# Editing a nanobody against a Campylobacter NlpC/P60 family protein

The target, a Campylobacter NlpC/P60 family protein or one domain of it: MRVADLIGTPFSELDCFALVRKCYEIERGIVIPPARSPHDRAKMVFSEFLAEISSNWHRVNRQKGVCVALRYDMAHPKIVTHFGYMIDENHLIHTTSQTGAIMENIKIYEKLVEGYYDYK

The starting nanobody, numbered sequentially along its chain: QLQLVESGGGLVQPGGSLRLSCEASGFTFTDYNSGWYRQAPGKQRELVAYIASDGVPYYADSVKGRFTISRDNAKNTVYLQMNSLRPEDTAIYYCAKLTRLRPTRPSTYWGKGTPVTVSS

Predicted structure:
């Protein structure tokens, strides 16, 4: 299985962090534990979720094979609300409820990137 | 304002072919990806085919080898050639533009849809 085979997977089957976890497993053979389930306040749960992830993740430079964190929701522009996986130095795979999993150039999201993180 | 107009749908027998077109009008985005999605009654909208701004195509497994996505930049038009059609391909087909030239946030633009019916 390749990361490109995930293109089109609905968000309901793989949300944004689950997609990142799947990419680590496919490309790097790393099994990352699932996070605690989000609840009614998904945006605030993502913020708490990022804090938990940061204790197990290390900030790195932009590079292939790492997680990218995005301040994606304009209603909450100061917090990380979205994740993707860097398939190469310039492209990510990520998923939204509207599109499912797609690959895009990270330059489109340049102003939204909070940082890049790798799992220890 | 960007408008997306799908055309080329219709009724066709199993094994037949149709060519869908998606013409964009309004102000021009110069750096965006295009996709075709479909939705059958009672089902989630699903990705069918996707072409990146650099011209690289991706396909859902269910249509691989039967459908071809292509783009004509001079006409601001994206095409979906659908061959060897099956009753399972019956759906409303939607064109989408999946990114934008100068956004403060990412955006997805959708057409109104063109129905495709495959039945004997």
């Amino acid at each position: 299985m390749r990361v490109a085979d995930l293109i089109g997977t609905p968000f309901s089957e793989l949300d944004c962090f689950a997609l990142v976890r799947k990419c680590y497993e496919i490309e790097r053979g790393i099994v990352i534990p699932p996070a605690r389930s989000p609840h009614d306040r998904a945006k605030m749960v993502f913020s708490e979720f990022l804090a938990e992830i940061s204790s197990n993740w290390h900030r790195v430079n932009r590079q292939k094979g790492v997680c990218v964190a995005l301040r994606y929701d304009m209603a909450h522009p100061k917090i990380v609300t979205h994740f993707g996986y860097m398939i190469d130095e310039n492209h990510l795979i990520h998923t939204t409820s509207q599109t499912g999993a797609i690959m895009e150039n990270i330059k489109i999201y340049e102003k939204l990137v909070e940082g890049y993180y790798d799992y220890k | 304002q960007l408008q997306l107009v799908e055309s080329g749908g219709g009724l066709v027998q199993p094994g037949g072919s149709l060519r869908l077109s998606c013409e964009a009008s309004g102000f021009t985005f110069t750096d965006y990806n295009s996709g075709w999605y479909r939705q059958a009654p009672g089902k989630q909208r699903e990705l069918v085919a996707y072409i990146a701004s650099d011209g690289v195509p991706y396909y859902a497994d269910s249509v691989k080898g039967r459908f071809t996505i292509s783009r004509d930049n001079a006409k601001n038009t994206v095409y979906l050639q659908m061959n060897s059609l099956r009753p399972e391909d019956t759906a409303i087909y939607y064109c989408a533009k999946l990114t934008r030239l100068r956004p403060t946030r990412p955006s997805t633009y959708w057409g109104k849809g063109t129905p495709v019916t495959v039945s004997s």

Nothing here is measured in an assay; structures and outcomes alike are model predictions.

## N33H+R105N

The binder's Asn33 (CDR1) grazes target Met103 and Glu104, and its Arg105 (CDR3) rests against target Met74. Is binding lost with N33H+R105N?

Result: Yes, predicted binding declines, and the starting design remains the running best. The variant has no reliable pose, so contacts cannot explain the decline.

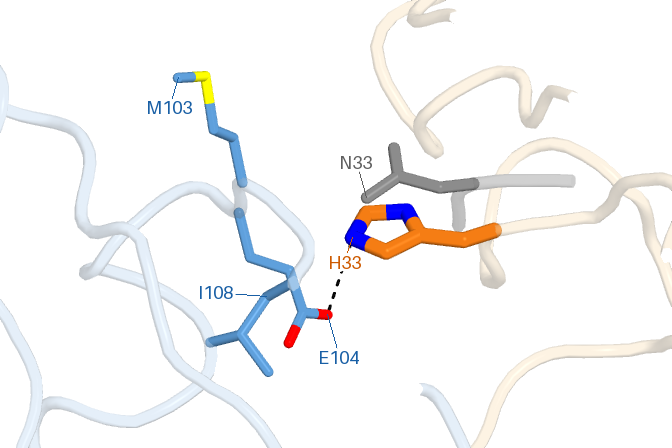
N33H, with the old side chain gray, the new one orange, and target Met103, Glu104 and Ile108 blue. These views use one predicted model apiece and draw its polar contacts as dashes; the description keeps to bonds found in a majority of the models.

## P106Y

Pro106, in CDR3, sits against target Tyr72 and Tyr109. Would you expect P106Y to loosen this binder's hold?

Result: No, the modelled hold tightens greatly, and this becomes the running best. The tyrosine lies against target Thr99, Ile102 and Glu104, and hydrogen-bonds to Glu104, Tyr109 and, through its backbone, Gln98. A large ring with a polar tip probably suits this mixed surface. The pose also shifts: binder Asp54 gains hydrogen bonds to target His91 and Asn105, while framework Tyr37 and Gln44 lose theirs.

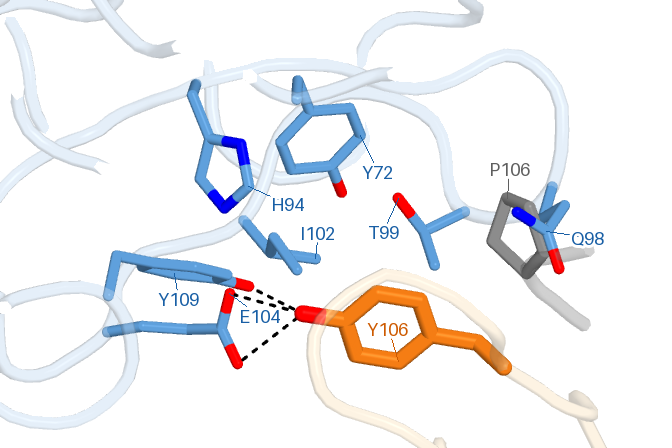
P106Y, with the old binder laid onto the new pose, near target Tyr72, Gln98, Thr99, Ile102, Glu104 and Tyr109.

## R105D

The binder's Arg105 now only brushes target Gln98. How does R105D affect affinity?

Result: Predicted affinity falls sharply, so arginine stays. The aspartate finds no steady partner, the pose shifts, and binder Asp54 loses its bond to target Asn105. Charge reversal may be responsible, but the local contacts do not explain so large a loss.

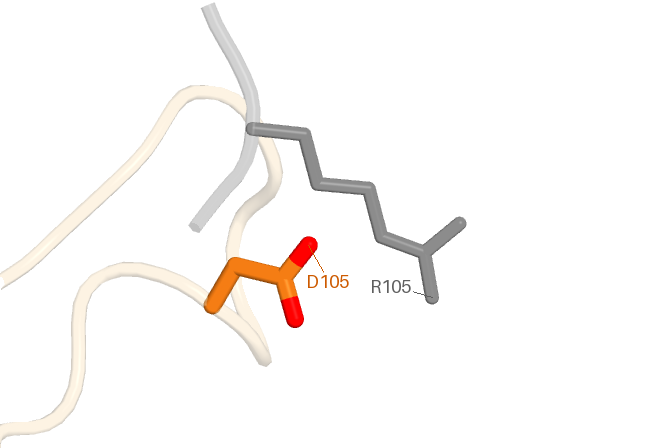
R105D, with the old binder laid onto the new pose and no target residue close enough to draw.

## P103L+Y106N

In CDR3, the Pro103 backbone hydrogen-bonds to target Tyr109, and Tyr106 covers target Thr99, Ile102 and Glu104. Is binding lost with P103L+Y106N?

Result: Yes, predicted binding drops steeply, and neither edit is kept. The model cannot place the binder with confidence. Losing the ring is a plausible cause, though this pair alone cannot show it.

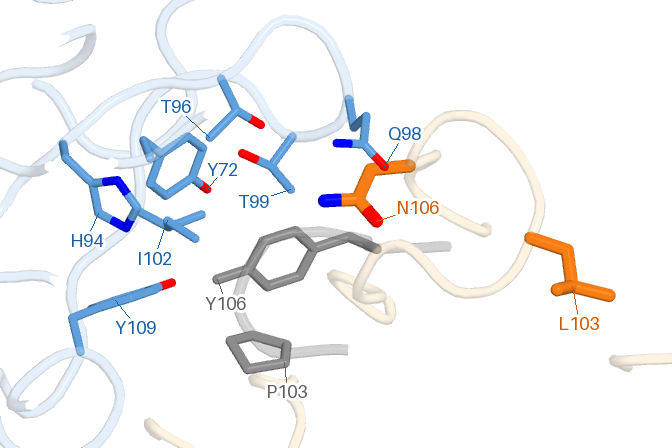
P103L+Y106N laid onto the earlier pose, near target Tyr72, Gln98, Thr99, Ile102 and Tyr109.

## D54S+L98I

Asp54 (CDR2) hydrogen-bonds to target His91 and Asn105, and Leu98 (CDR3) leans on target Thr99. Would you expect D54S+L98I to loosen the hold?

Result: Yes, the computed hold loosens greatly, the pose is uncertain, and both edits are dropped. Serine may be too short for aspartate's bonds, or isoleucine's branching may fit poorly.

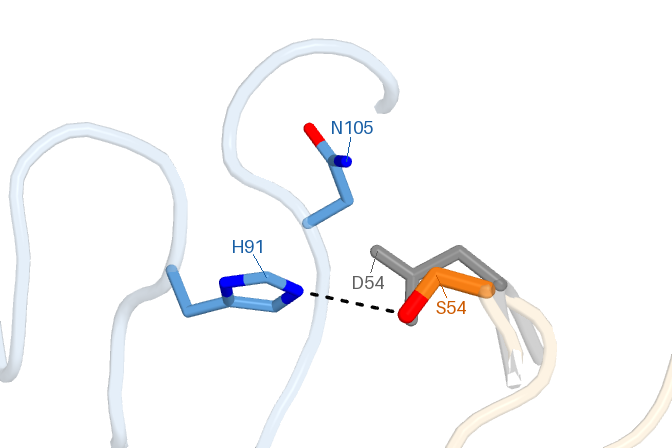
D54S beside target His91 and Asn105.

## A52P+Y58F

In CDR2, Ala52 skims target Met103, while Tyr58 lies along target Arg2, Ala4, Asp5 and Ile7, hydrogen-bonding to Asp5. What do A52P+Y58F do to affinity?

Result: No discernible effect is predicted, so the running best stands. The proline still skims Met103, and the phenylalanine moves to target Ile87, His91 and Met103. Either both edits are neutral or their effects cancel.

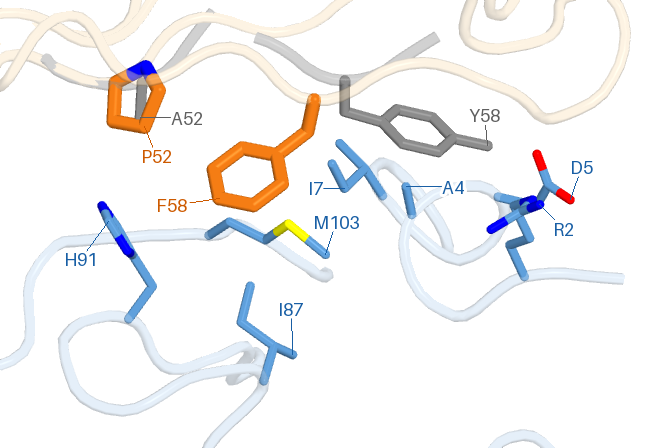
A52P+Y58F with target Arg2, Ala4, Asp5, Ile7, Ile87, His91 and Met103.

## N33Q

The binder's Asn33 makes only light contact with target Ile102, Met103 and Glu104. Is binding lost with N33Q?

Result: Yes, predicted binding declines heavily, and asparagine stays. No dependable pose emerges. Glutamine carries the same amide one carbon farther out, which suggests that reach matters here.

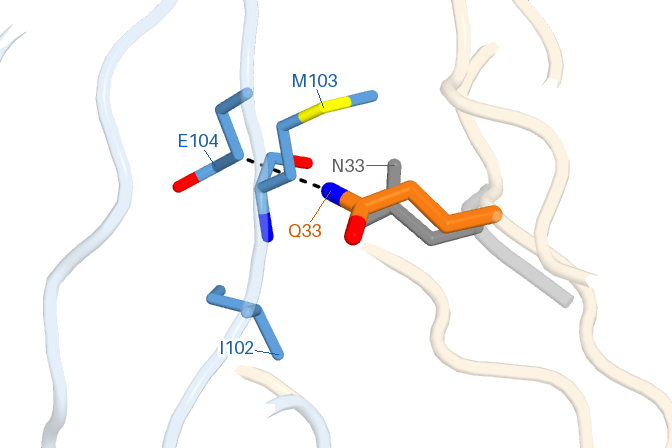
N33Q beside target Ile102, Met103 and Glu104.

## Y50L

Tyr50, in CDR2, presses on target Ile7 and Met103 and hydrogen-bonds to the Met103 backbone. Should Y50L loosen the hold?

Result: Yes, the modelled hold is far looser, with no settled pose, and tyrosine is retained. Leucine is hydrophobic but lacks both the flat ring and the hydroxyl, either of which may be needed.

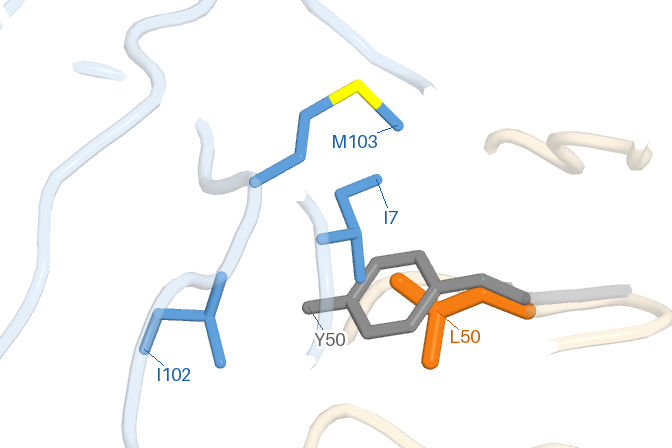
Y50L laid onto the earlier pose, with target Ile7, Ile102 and Met103.

## Y58G

The binder's Tyr58 rests on Arg2, Ala4, Asp5 and Ile7, at the start of the target chain. What is the effect of Y58G on affinity?

Result: Computed affinity decreases greatly, and the edit is discarded. The binder's placement becomes unreliable, perhaps because glycine removes the packing surface and makes the backbone more flexible.

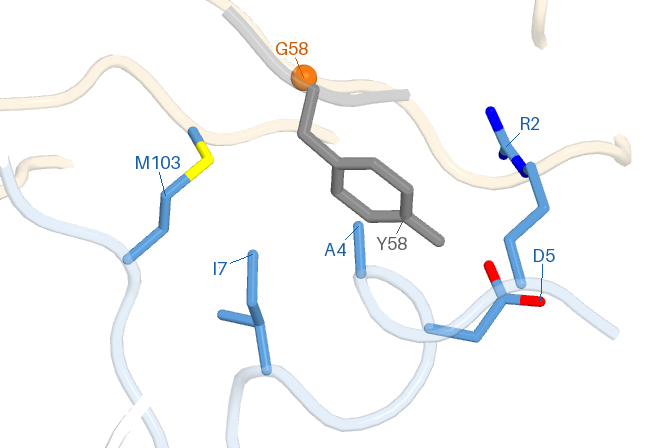
Y58G laid onto the earlier pose, with target Arg2, Ala4, Asp5, Ile7 and Met103.

## Y106N

The binder's Tyr106 covers target Thr99 and Ile102 and hydrogen-bonds to Gln98, Glu104 and Tyr109. Is binding lost with Y106N alone?

Result: Yes, predicted binding is far weaker, no clear pose remains, and tyrosine stays. This edit is damaging even without P103L. Asparagine can form hydrogen bonds, but is probably too small to span this patch.

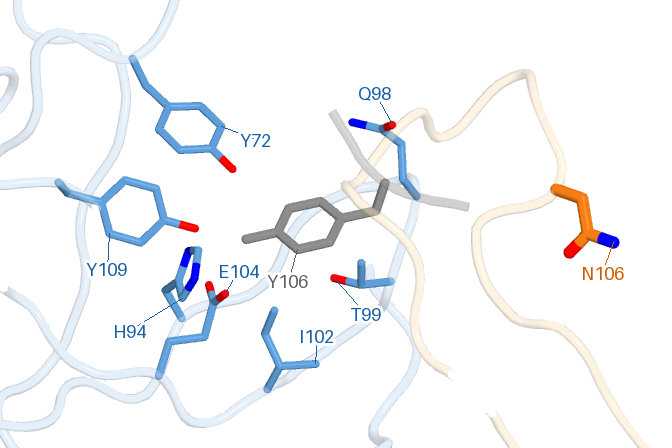
Y106N laid onto the earlier pose, near target Gln98, Thr99, Ile102, Glu104 and Tyr109.

## Y58N

Besides packing against target Arg2, Ala4 and Ile7, the binder's Tyr58 hydrogen-bonds to target Asp5. Would you expect Y58N to loosen the hold?

Result: Yes, the predicted hold slackens greatly, and the edit is not kept. The pose is again doubtful. A small polar group apparently cannot stand in for the ring.

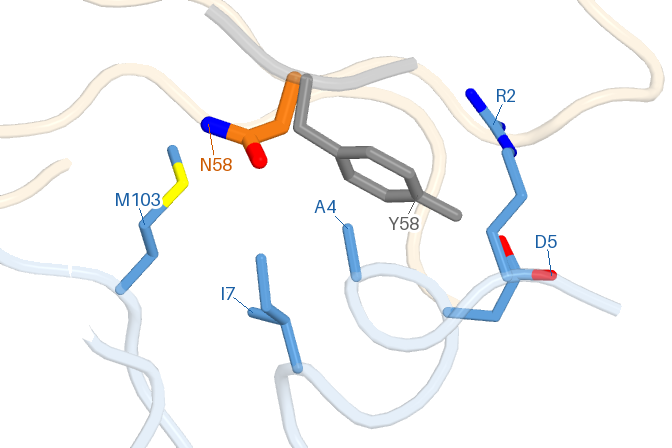
Y58N laid onto the earlier pose, with target Arg2, Ala4, Asp5, Ile7 and Met103.

## V56I+T104P

Val56 (CDR2) contacts target His91. Thr104 (CDR3) sits against target Tyr72, and its backbone hydrogen-bonds to target Gln98. How do V56I+T104P affect affinity?

Result: Modelled affinity falls steeply, leaving no trustworthy pose, and both edits are dropped. Proline lacks a backbone NH and may distort the loop, or isoleucine may crowd His91.

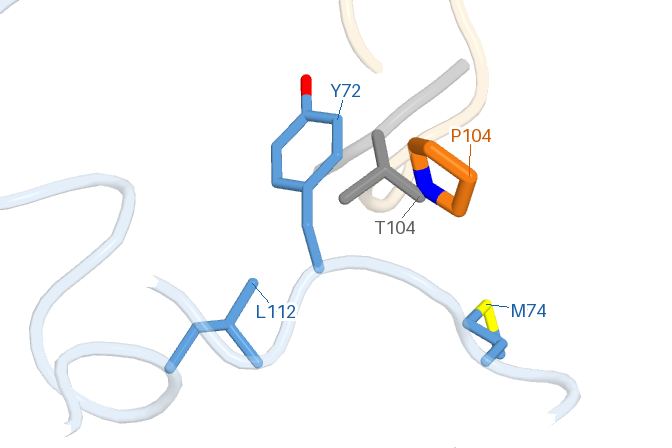
T104P with target Tyr72, Met74 and Leu112.

## N33D+V56N

The binder's Asn33 grazes target Ile102, Met103 and Glu104, and its Val56 meets target His91. Is binding lost with N33D+V56N?

Result: Yes, predicted binding declines sharply, the pose is unresolved, and the running best is unchanged. Aspartate could repel Glu104, and asparagine could forfeit valine's nonpolar contact, but the two effects are not separated.

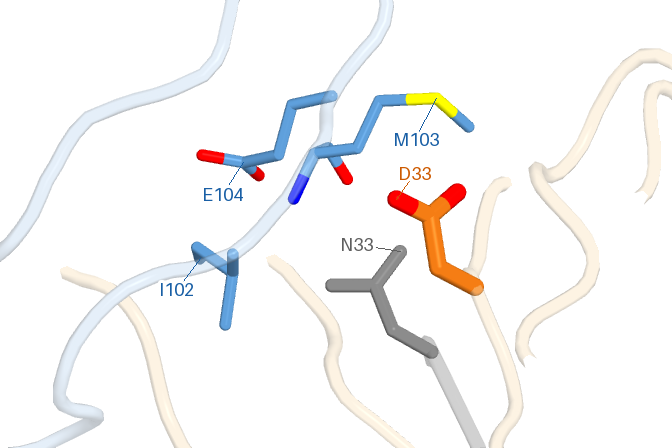
N33D beside target Ile102, Met103 and Glu104.

## Y58F

The binder's Tyr58 contacts target Arg2, Ala4, Asp5 and Ile7, with a hydrogen bond to Asp5. Would you expect Y58F alone to loosen the hold?

Result: No, the computed hold tightens, giving a new running best. The ring moves to target Ile87, His91 and Met103, and the backbone of binder Asp61 now bonds to Asp5. Given the glycine and asparagine variants, the ring seems to matter more than the hydroxyl. A52P probably offsets this gain in the earlier pair.

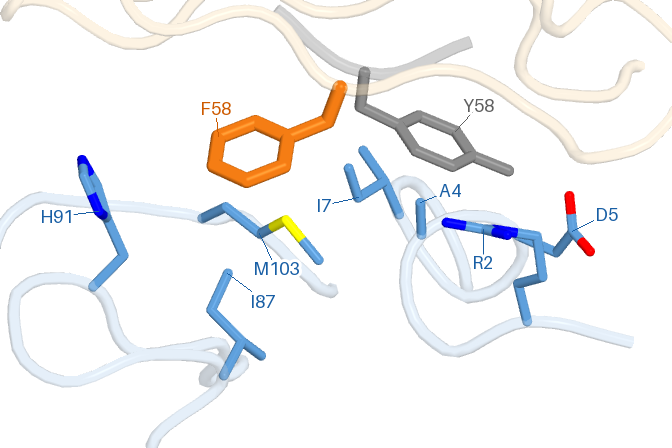
Y58F with target Arg2, Ala4, Asp5, Ile7, Ile87, His91 and Met103.

## N33Y+D54Q

The binder's Asn33 brushes target Met103 and Glu104, and its Asp54 bonds to target His91 and Asn105. What happens to affinity with N33Y+D54Q?

Result: Predicted affinity decreases greatly, and neither edit is carried forward. There is no convincing pose to inspect, but both replacements are larger and either may crowd the interface.

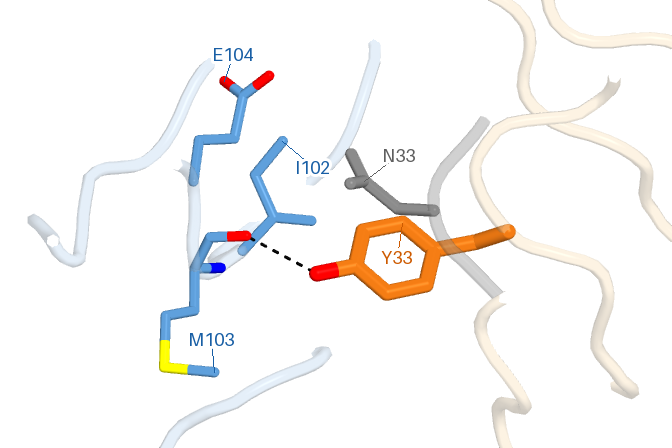
N33Y beside target Ile102, Met103 and Glu104.

## P57T+L98Y

Pro57 (CDR2) has no lasting target contact, and Leu98 (CDR3) leans on target Thr99. Is binding lost with P57T+L98Y?

Result: No, predicted binding improves, and both edits join the running best. The tyrosine reaches target Ile102 as well as Thr99, while the threonine has no steady partner. Binder Asn33 gains a hydrogen bond to target Glu104, and binder Phe58 moves back toward target Arg2. The broader ring at 98 may explain the gain, but neither edit is tried alone.

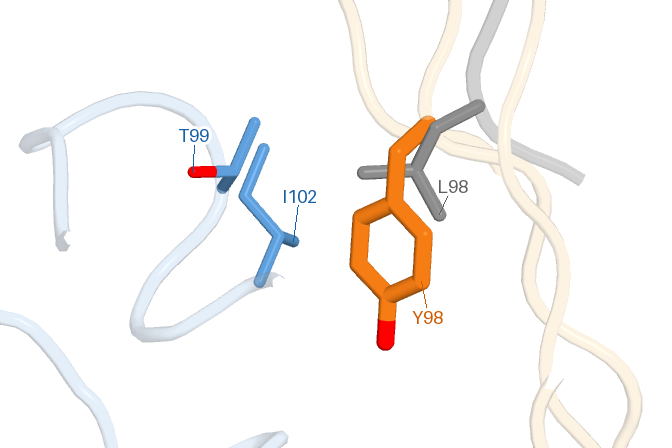
L98Y with target Thr99 and Ile102.

## Y98N+P103L

In CDR3, Tyr98 covers target Thr99 and Ile102, and Pro103 now only grazes target Tyr109. Would you expect Y98N+P103L to loosen the hold?

Result: No, the modelled hold is about the same, and the running best stands. The asparagine keeps Thr99 but loses Ile102, while the leucine nestles against target Ile108, Tyr109 and Leu112. That new hydrophobic contact may make up for the lost ring.

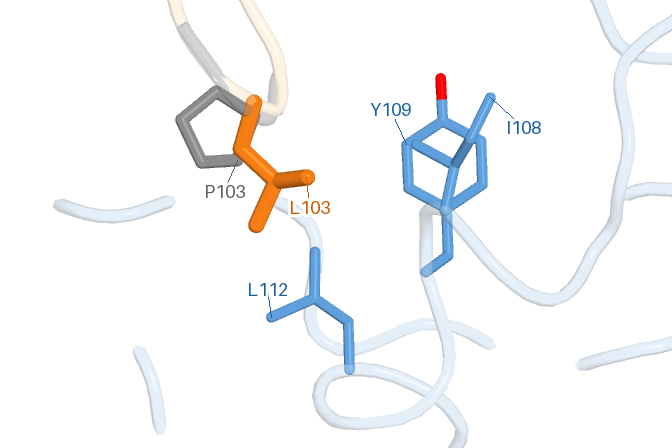
P103L with target Ile108, Tyr109 and Leu112.

## The design with P57T+Y58F+L98Y+P106Y

The best design overall carries these four edits and is predicted to bind far better than the start, with a confidently modelled interface.

Its sequence: QLQLVESGGGLVQPGGSLRLSCEASGFTFTDYNSGWYRQAPGKQRELVAYIASDGVTFYADSVKGRFTISRDNAKNTVYLQMNSLRPEDTAIYYCAKYTRLRPTRYSTYWGKGTPVTVSS

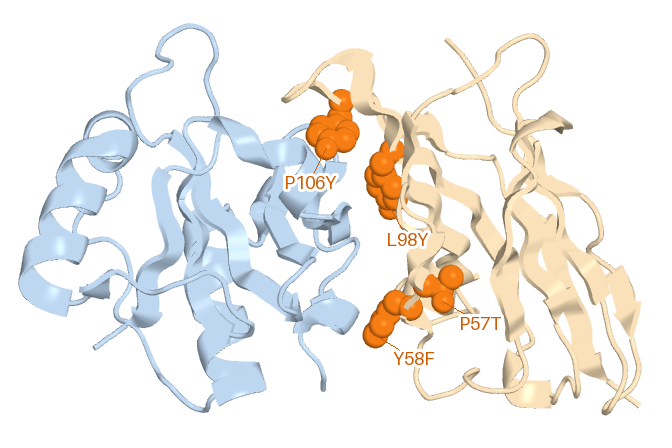
The final complex, with the target pale blue, the binder pale orange and the side chains that differ from the start as orange spheres.

## What does this target want from a binder?

The predictions favor aromatic side chains around the target stretch from Thr99 to Glu104. Binder Tyr106 and Tyr50 are the clearest cases, each combining ring packing with hydrogen bonding. Tyr98 adds to that surface, though its own contribution is less certain. Binder position 58 favors a ring too, with phenylalanine ahead of tyrosine.

They also favor keeping binder Asn33 beside target Glu104, and binder Arg105 despite its sparse contacts. On evidence from paired edits only, they favor binder Asp54 and Val56 at target His91, and binder Thr104 at target Tyr72.

The binder changes they disfavor are replacing the rings at 50, 58 or 106 with smaller nonaromatic residues, lengthening the side chain at 33, and reversing the charge at 105.